# Designing a minibinder against FliW

The target is the flagellar assembly protein FliW from Bacillus.

Target sequence: MMKLVTKYHGKIEIEQSEVIHFPKGIPAFEEEQEFILLQLTDEKIYYILQSVKTPDLGFVVTDPFLFFKDYDFQLDESTVKALDLKSPTDVKILTIVSVRDPFSNSTANLQAPIVINANKNRAKQVVLNVENYHTKHRLFNEIPVGSEG

Starting binder sequence: MEDSEFRKTRKNRVSGLYDDEEEFEEAKEFVEKLEKEVKKESPLVVRIFKKLLKVIEKLGIFQ

The two are predicted to dock like this:
């Protein structure tokens, strides 16, 4: 067990095995190489990807397949090698959520998913070159006229 | 080339957030409920939104 200080969840105890390693960090945060997933809501849909080192650094994330049934992409060789992926069943995908007001305008970054080797707890944020995936995709499609794309 | 063999991650997902397919389906059912209620800002939507707003207020997160 190790003790961790977080801004939102306070002082918590975690197992070292829960730590997710980002060998190259996250873009704009390249020196942040250790994160943990913390449940944010009782419904187990939204989580925080929390820095182990930096208590006030984290990202709201979700499983994009809950919201986007057609979301699909190909991992390049560099990602497969960097994460030591050996089987498609190793792969876990998260996307960063941008919380908006009103909540119906909230978006997910489908262009840059976080790809996790669930067996090795290694991860990388990958920028996709897929024409239809952008940094802001609405989580909910039932918003008033004048919505963002 | 072997470098392109990992693609279409959706169909091998019980999900890393969920221990099994049953949990994933429960979460999916909840998301469907949330989608139906989000425009009218039901008590459920307000509760979730307030939690998420509190998180981004406390953290140096880029949205």
């Amino acid at each position: 067990m190790m003790k961790l200080v977080t801004k939102y969840h306070g002082k918590i105890e975690i197992e070292q095995s829960e730590v997710i390693h980002f060998p190259k960090g996250i873009p704009a945060f390249e020196e942040e190489q250790e994160f943990i997933l913390l449940q944010l809501t009782d419904e187990k849909i939204y989580y925080i990807l929390q820095s182990v080192k930096t208590p006030d650094l984290g990202f709201v994330v979700t499983d994009p397949f809950l919201f986007f049934k057609d979301y699909d992409f190909q991992l390049d060789e560099s990602t497969v090698k960097a994460l030591d992926l050996k089987s498609p069943t190793d792969v876990k995908i998260l996307t960063i959520v941008s919380v908006r007001d009103p909540f119906s305008n909230s978006t997910a970054n489908l262009q840059a998913p976080i790809v996790i080797n669930a067996n090795k707890n290694r991860a990388k944020q990958v920028v996709l070159n897929v024409e239809n995936y952008h940094t802001k995709h609405r989580l909910f499609n039932e918003i008033p006229v004048g919505s963002e794309g | 080339m072997e470098d392109s063999e990992f693609r279409k991650t959706r169909k091998n997902r019980v999900s890393g957030l969920y221990d099994d397919e049953e949990e994933f389906e429960e979460a999916k059912e909840f998301v469907e409920k949330l989608e139906k209620e989000v425009k009218k800002e039901s008590p459920l939507v307000v509760r979730i939104f307030k939690k998420l707003l509190k998180v981004i207020e406390k953290l140096g997160i880029f949205q």

All structures and binding outcomes here are computed predictions, not laboratory measurements.

## Trial 1: K8F/L59Y

Does K8F/L59Y retain, exceed or fall short of the starting design's predicted binding? It exceeds it and becomes the current lead.

In the binder's opening loop, K8 forms a salt bridge with target D72. F8 instead settles among target F65, F73, L75, P88 and V91, with a backbone hydrogen bond to F73. In helix 2, Y59 extends leucine's contacts and hydrogen-bonds to target Q50 and the Y8 backbone. Both rings plausibly bury more surface, so either could explain the gain.

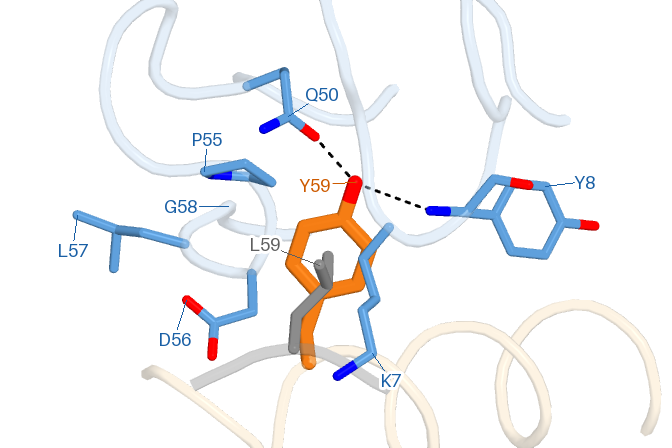
L59Y, with the old side chain gray, the new one orange, and target residues including K7, Y8 and Q50 blue. Throughout, dashed lines are the polar contacts of just the one model drawn; the discussion ignores those that don't recur across predictions.

## Trial 2: M1L/F8L/K54H

Is the binder improved by M1L/F8L/K54H? It appears not; predicted binding hardly changes, and the current lead stays.

Binder L8 loses target F65 and P88, but keeps the backbone bond to F73 and reaches I93, suggesting that a smaller hydrophobic group can serve here. H54 rests against target Y8 as lysine does, and the binder's terminal L1 finds no lasting partner.

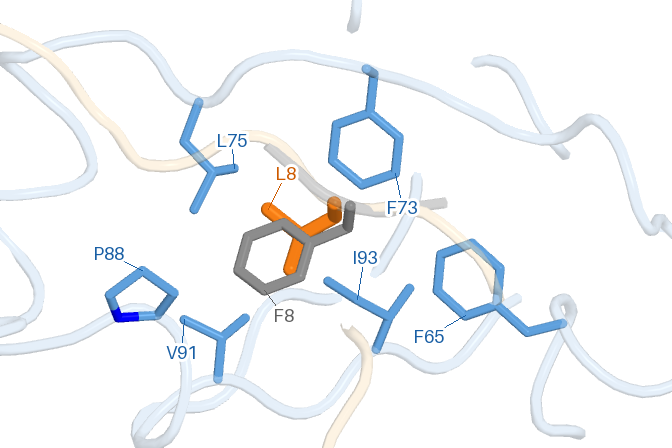
F8L beside target F65, F73, L75, V91 and I93.

## Trial 3: F49Y/Y59F

What is the predicted effect of F49Y/Y59F on binding? Neutral, so neither mutation is kept.

Helix 2 gains a hydroxyl at one position and loses it at another. Y49 adds hydrogen bonds to target D101 and the R100 backbone, while F59 gives up those to target Q50 and Y8 but preserves most of its packing. Either these bonds matter little or the changes cancel.

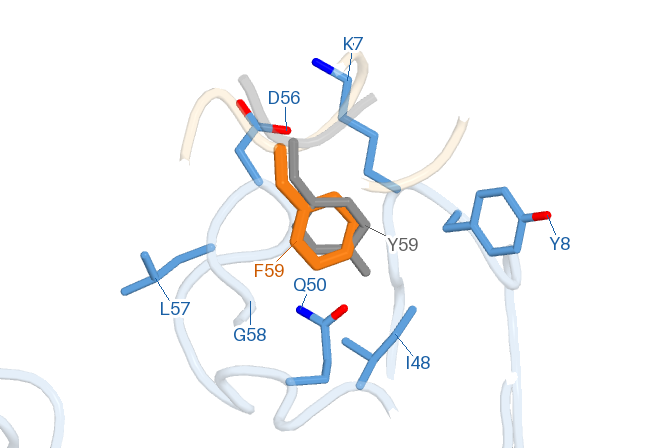
Y59F among target K7, Y8, I48 and Q50.

## Trial 4: Y59F/F62V

Suppose someone swaps in Y59F/F62V. Would that be an upgrade for binding? No, the prediction is more of a wash, and the current lead stands.

Binder F59 again packs without tyrosine's hydrogen bonds. Position 62, in the binder's tail, has no stable contact as either residue, although neighbouring Q63 gains a bond to the target V99 backbone. Together with trial 3, this suggests that the Y59 hydroxyl is dispensable.

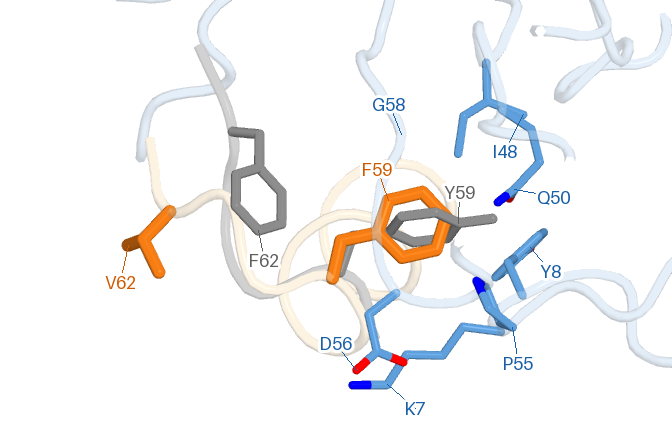
Y59F/F62V with target K7, Y8, Q50 and D56.

## Trial 5: I48M/V55T

Does I48M/V55T strengthen or weaken the complex? It is predicted to weaken it, and the pair is dropped.

On helix 2, M48 keeps isoleucine's contacts with target Y46 and F103. Binder V55 touches target Y8, L40 and I48, whereas T55 holds only L40; binder K54 and K58 also slip away from Y8. A polar hydroxyl in this hydrophobic patch is the likelier cause, though it is not tested alone.

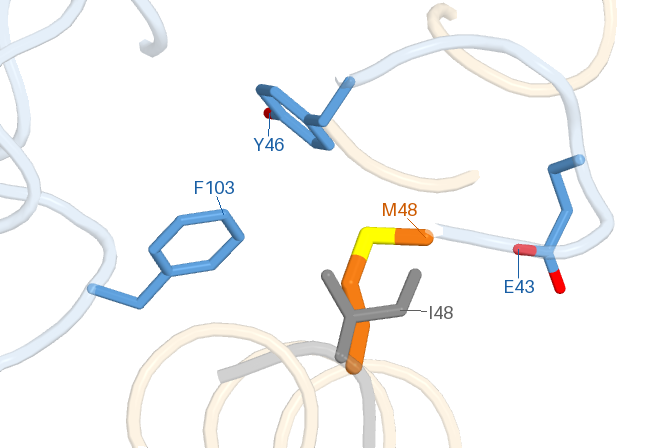
I48M near target E43, Y46 and F103.

## Trial 6: F30H/E35K/V45F

Is F30H/E35K/V45F expected to keep, gain or lose binding? It is likely to lose binding, so the current lead remains.

In helix 1, H30 still meets target E43 and I45, while K35 trades a hydrogen bond to the target N141 backbone for one to F67. In helix 2, F45 leans on target F103, but binder V38 loses that residue and F49 loses target V99 and R100. The larger ring may displace its neighbours, or histidine may cover target I45 less well.

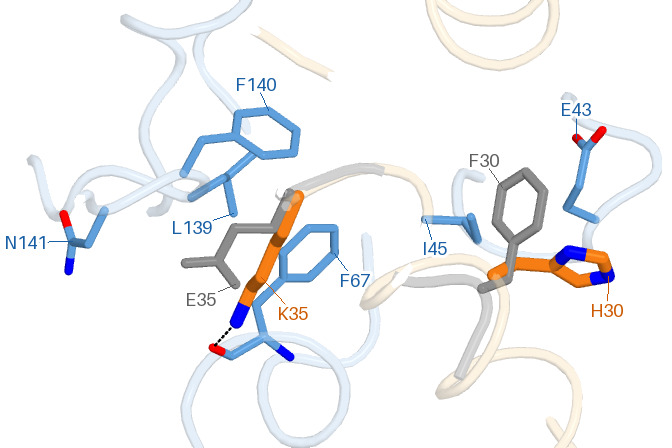
F30H/E35K with target E43, I45, F67, F140 and N141.

## Trial 7: T9S/A27S/Y59V

Does T9S/A27S/Y59V retain, exceed or fall short of the current lead's modelled binding? It retains it, without being adopted.

Binder S9 stays against target D72, and S27 keeps target L66 while bonding to the E43 backbone. V59 loses target K7, Y8 and Q50 but still touches I48, D56, L57 and G58. A ring at binder position 59 therefore seems optional, unless the new bonds elsewhere compensate.

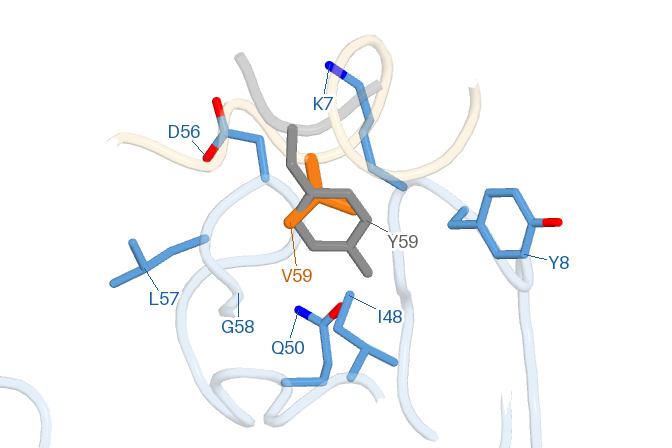
Y59V beside target Y8, I48, Q50 and G58.

## Trial 8: F6L/K39F

Is the binder improved by F6L/K39F? Apparently not; computed binding is about the same, and the current lead stays.

In the opening loop, L6 keeps the backbone bond to target L75 and contacts with V80, L85, S87 and P88, but no longer reaches V91. On helix 1, F39 spreads beyond target S104 to F140, N141 and E142. This added surface may offset the loss, or both may be minor.

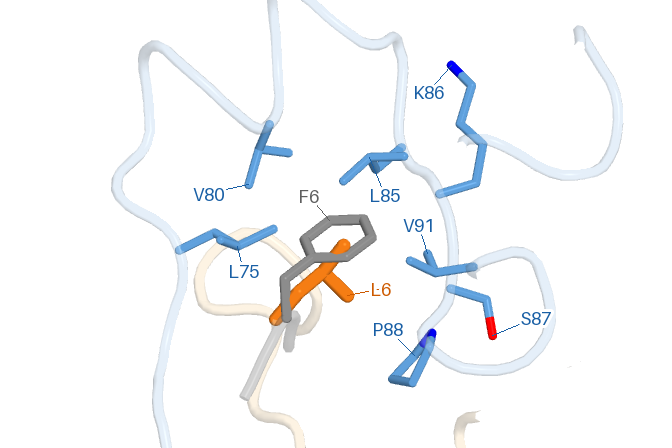
F6L among target L75, V80, L85, P88 and V91.

## Trial 9: D3S/R47N/F49D

What effect is D3S/R47N/F49D predicted to have on binding? Negative, and the mutations are discarded.

Binder F49 lies across target V99, R100, D101 and F103. Aspartate keeps only the F103 packing and brings a negative charge close to D101. Binder N47 also forfeits arginine's salt bridge with target E43. Lost packing and poorer charge pairing probably outweigh new hydrogen bonds, such as that from binder S3 to target Q74.

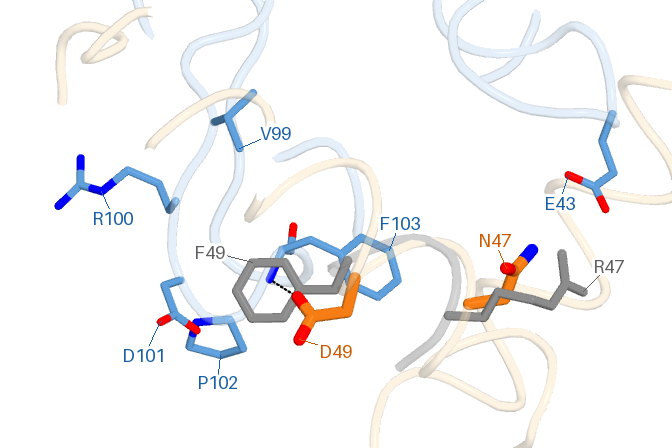
R47N/F49D with target E43, V99, D101 and F103.

## Trial 10: D3L/G16A

Would swapping in D3L/G16A be an upgrade for binding? Yes, a predicted upgrade, and this variant becomes the current lead.

Both original loop residues only graze the target. L3 now lies against target E77 and V80, and its backbone bonds to Q74. A16 touches target K92 and forms a backbone hydrogen bond with V91. Leucine removes a negative charge near an acidic residue, and alanine is less flexible than glycine; either could help seat the loop.

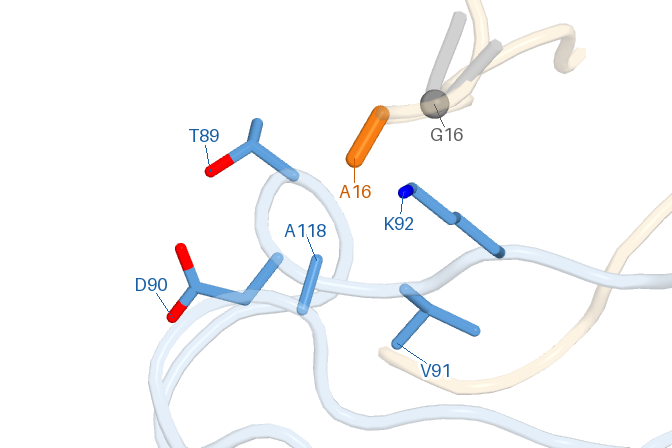
G16A beside target D90, V91 and K92.

## Trial 11: M1L/R7Y

Does M1L/R7Y strengthen or weaken the modelled complex? It does neither, leaving the current lead in place.

Binder Y7 replaces arginine's salt bridge to target D72 with a hydrogen bond and lies along D72, F73 and Q74. Binder L1 touches target V80 just as methionine does. The charge pair appears replaceable when other contacts take over.

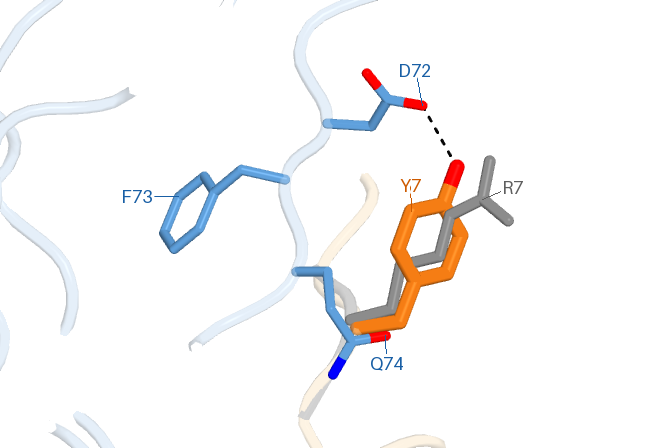
R7Y alongside target D72, F73 and Q74.

## Trial 12: S15V/A16V/V31S

Should S15V/A16V/V31S be expected to keep, gain or lose binding? It is likely to lose binding and is not carried forward.

On helix 1, V31 fits against target I45, L66 and F67. Serine bonds to the L66 backbone but packs only against F67. In the loop, V16 loses the backbone bond to target V91, and V15 makes no lasting contact. Poorer hydrophobic coverage and a loosened loop are both plausible causes.

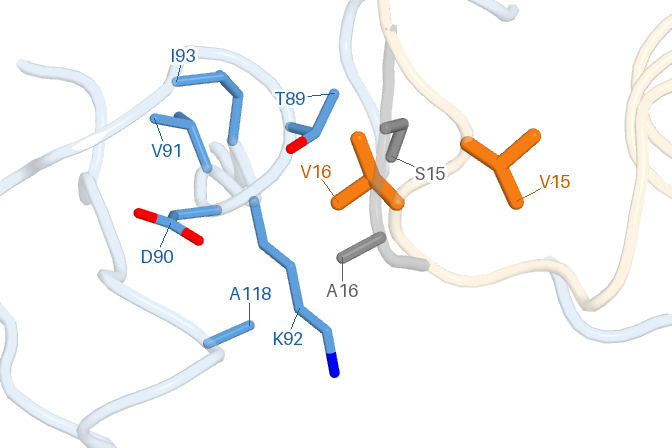
S15V/A16V near target D90, V91 and K92.

## Trial 13: L17Q/L34Y

Does L17Q/L34Y match, exceed or fall short of the current lead's predicted binding? It falls far short and is dropped.

Binder L17 nestles among target Y47, D63, K92 and L94; glutamine keeps only K92, and the loop sheds contacts with target P88, T89 and I93. On helix 1, Y34 engages target F103 and F140, where leucine only brushes F140. Losing a hydrophobic anchor at 17 seems the simplest explanation, although tyrosine's bulk may contribute.

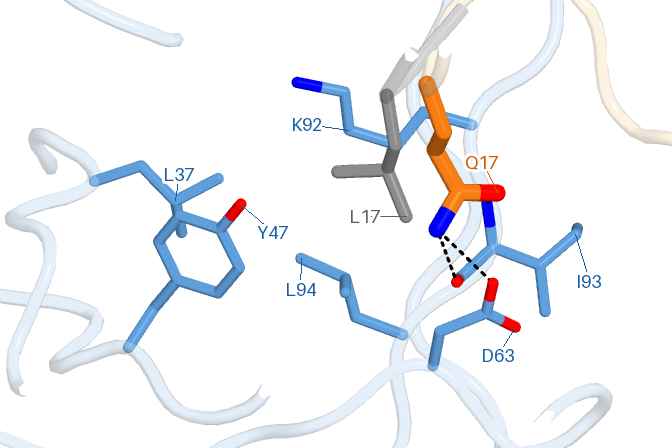
L17Q among target Y47, D63, K92 and L94.

## Trial 14: R7P/K28H/I48Y

Does R7P/K28H/I48Y improve the binder? It appears not; predicted binding worsens, so the current lead holds.

Binder H28 gains contact with target L66, and Y48 adds target E43 and a hydrogen bond to T41. However, P7 loses the salt bridge to target D72, and binder F6 loses its backbone bond to target L75. Since tyrosine is tolerated at 7 without the salt bridge, backbone distortion by proline is a more convincing suspect than lost charge.

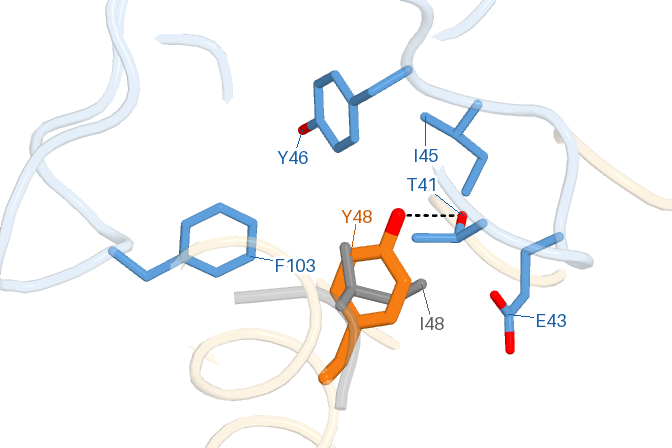
I48Y beside target T41, E43, Y46 and F103.

## Trial 15: E23Q/V31L

What is the computed effect of E23Q/V31L on binding? Negative, so both helix 1 mutations are set aside.

Q23 loses glutamate's salt bridge with target K44. L31 keeps target L66 and F67 but loses I45, and the backbone bond from binder A16 to target V91 disappears. Serine and leucine at 31 both miss I45, hinting that valine's shape suits the site, though neither is tested alone.

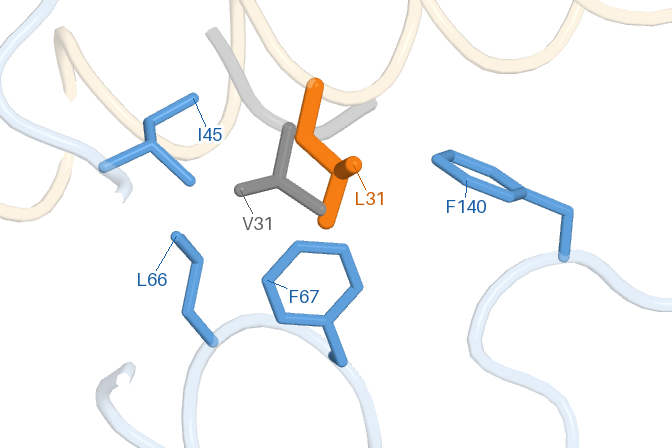
V31L with target I45, L66 and F67.

## Trial 16: F8H/L52I/I56L

Suppose F8H/L52I/I56L is swapped in. Is that an upgrade? No, it is a predicted downgrade for binding and is not kept.

Binder H8 preserves the backbone bond to target F73 but loses F65, P88 and I93. On helix 2, I52 and L56 keep their partners and add target T41 and V60, respectively. Because leucine is tolerated at 8, histidine's polarity may matter more than its size, although the reshaped helix side chains could share responsibility.

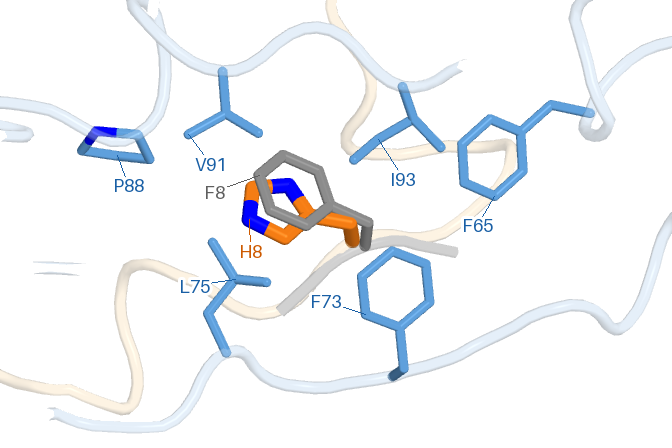
F8H among target F65, F73, P88 and I93.

## Trial 17: R13F/K54G/I56V

Does R13F/K54G/I56V strengthen or weaken the complex? It is predicted to strengthen it, and the variant becomes the current lead.

Binder R13 has no lasting partner, but F13 joins binder F8 against target F65, V91 and I93. Nearby, binder R10 bonds to the backbones of target F65 and L66. On helix 2, G54 largely releases target Y8, while V56 keeps target V99. Fuller coverage of the hydrophobic patch by F13 is the likeliest explanation, though its effect is not isolated.

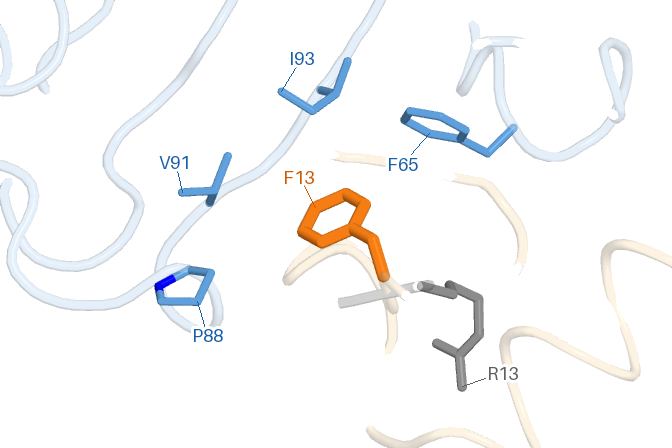
R13F beside target F65, P88, V91 and I93.

## Trial 18: L3V/R10L

Is L3V/R10L expected to keep, gain or lose binding? It is likely to lose a great deal, so the current lead stands.

Before mutation, binder L3 touches target E77 and V80, while R10 lies against target F65 and K69 and bonds to the F65 and L66 backbones. A leucine side chain cannot donate such bonds. However, the variant cannot be placed reliably on the target, so its contacts cannot explain the loss.

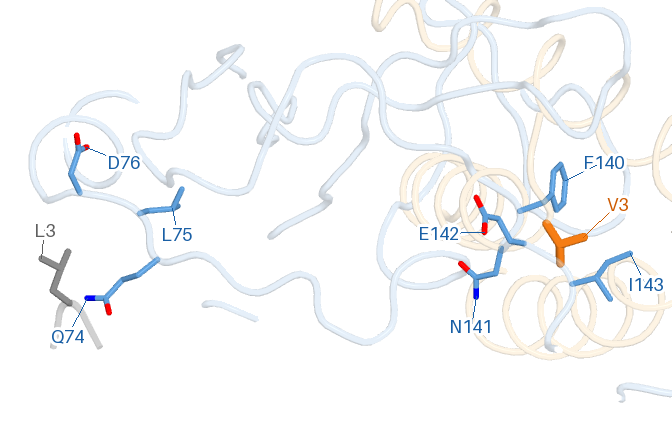
L3V, laid onto the earlier design's pose, with target residues including Q74, L75 and D76.

## The final design and what FliW wants

The best design comes from trial 17 and carries D3L/K8F/R13F/G16A/K54G/I56V/L59Y. Its predicted binding is far better than the starting design's, and its interface is modelled with confidence.

Final binder sequence: MELSEFRFTRKNFVSALYDDEEEFEEAKEFVEKLEKEVKKESPLVVRIFKKLLGVVEKYGIFQ

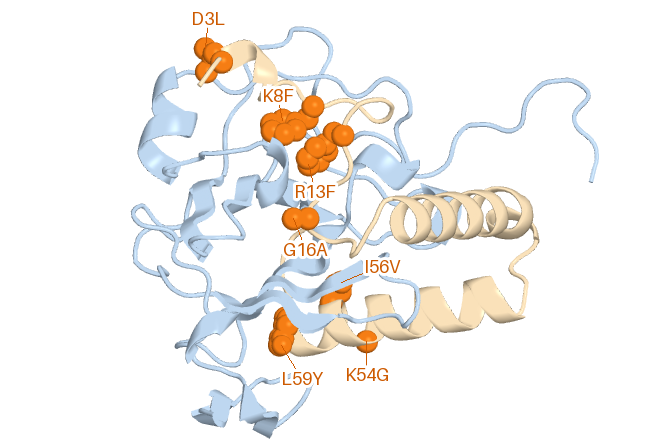
The final complex, with the target pale blue, the binder pale orange, and side chains that differ from the start as orange spheres.

The predictions favor hydrophobic anchors along the binder's opening loop, and every improvement adds one. F8 and F13 cover target F65, V91 and I93; L3 and F6 meet target V80; and L17 sits against target Y47 and L94. Leucine appears acceptable at binder positions 6 and 8. Backbone bonds from binder 6, 8 and 16 to target L75, F73 and V91 hold the loop down, with alanine suiting position 16.

On helix 1, the favored designs keep compact V31 against target I45, L66 and F67, and acidic E23 opposite target K44. On helix 2, they keep basic R47 opposite target E43, nonpolar residues at 48, 49, 52 and 56 around target Y46, V99 and F103, and V55 against target Y8 and L40. Binder position 59 accepts tyrosine, phenylalanine or valine.

Because mutations come in groups, individual warnings are inferences. The predictions argue against polar replacements at binder 8, 17, 31 and 55, negative charge at 49, proline at 7, and replacing L3 and R10 together. Overall, they favor covering FliW's hydrophobic patches and preserving backbone pairing over adding side-chain hydrogen bonds.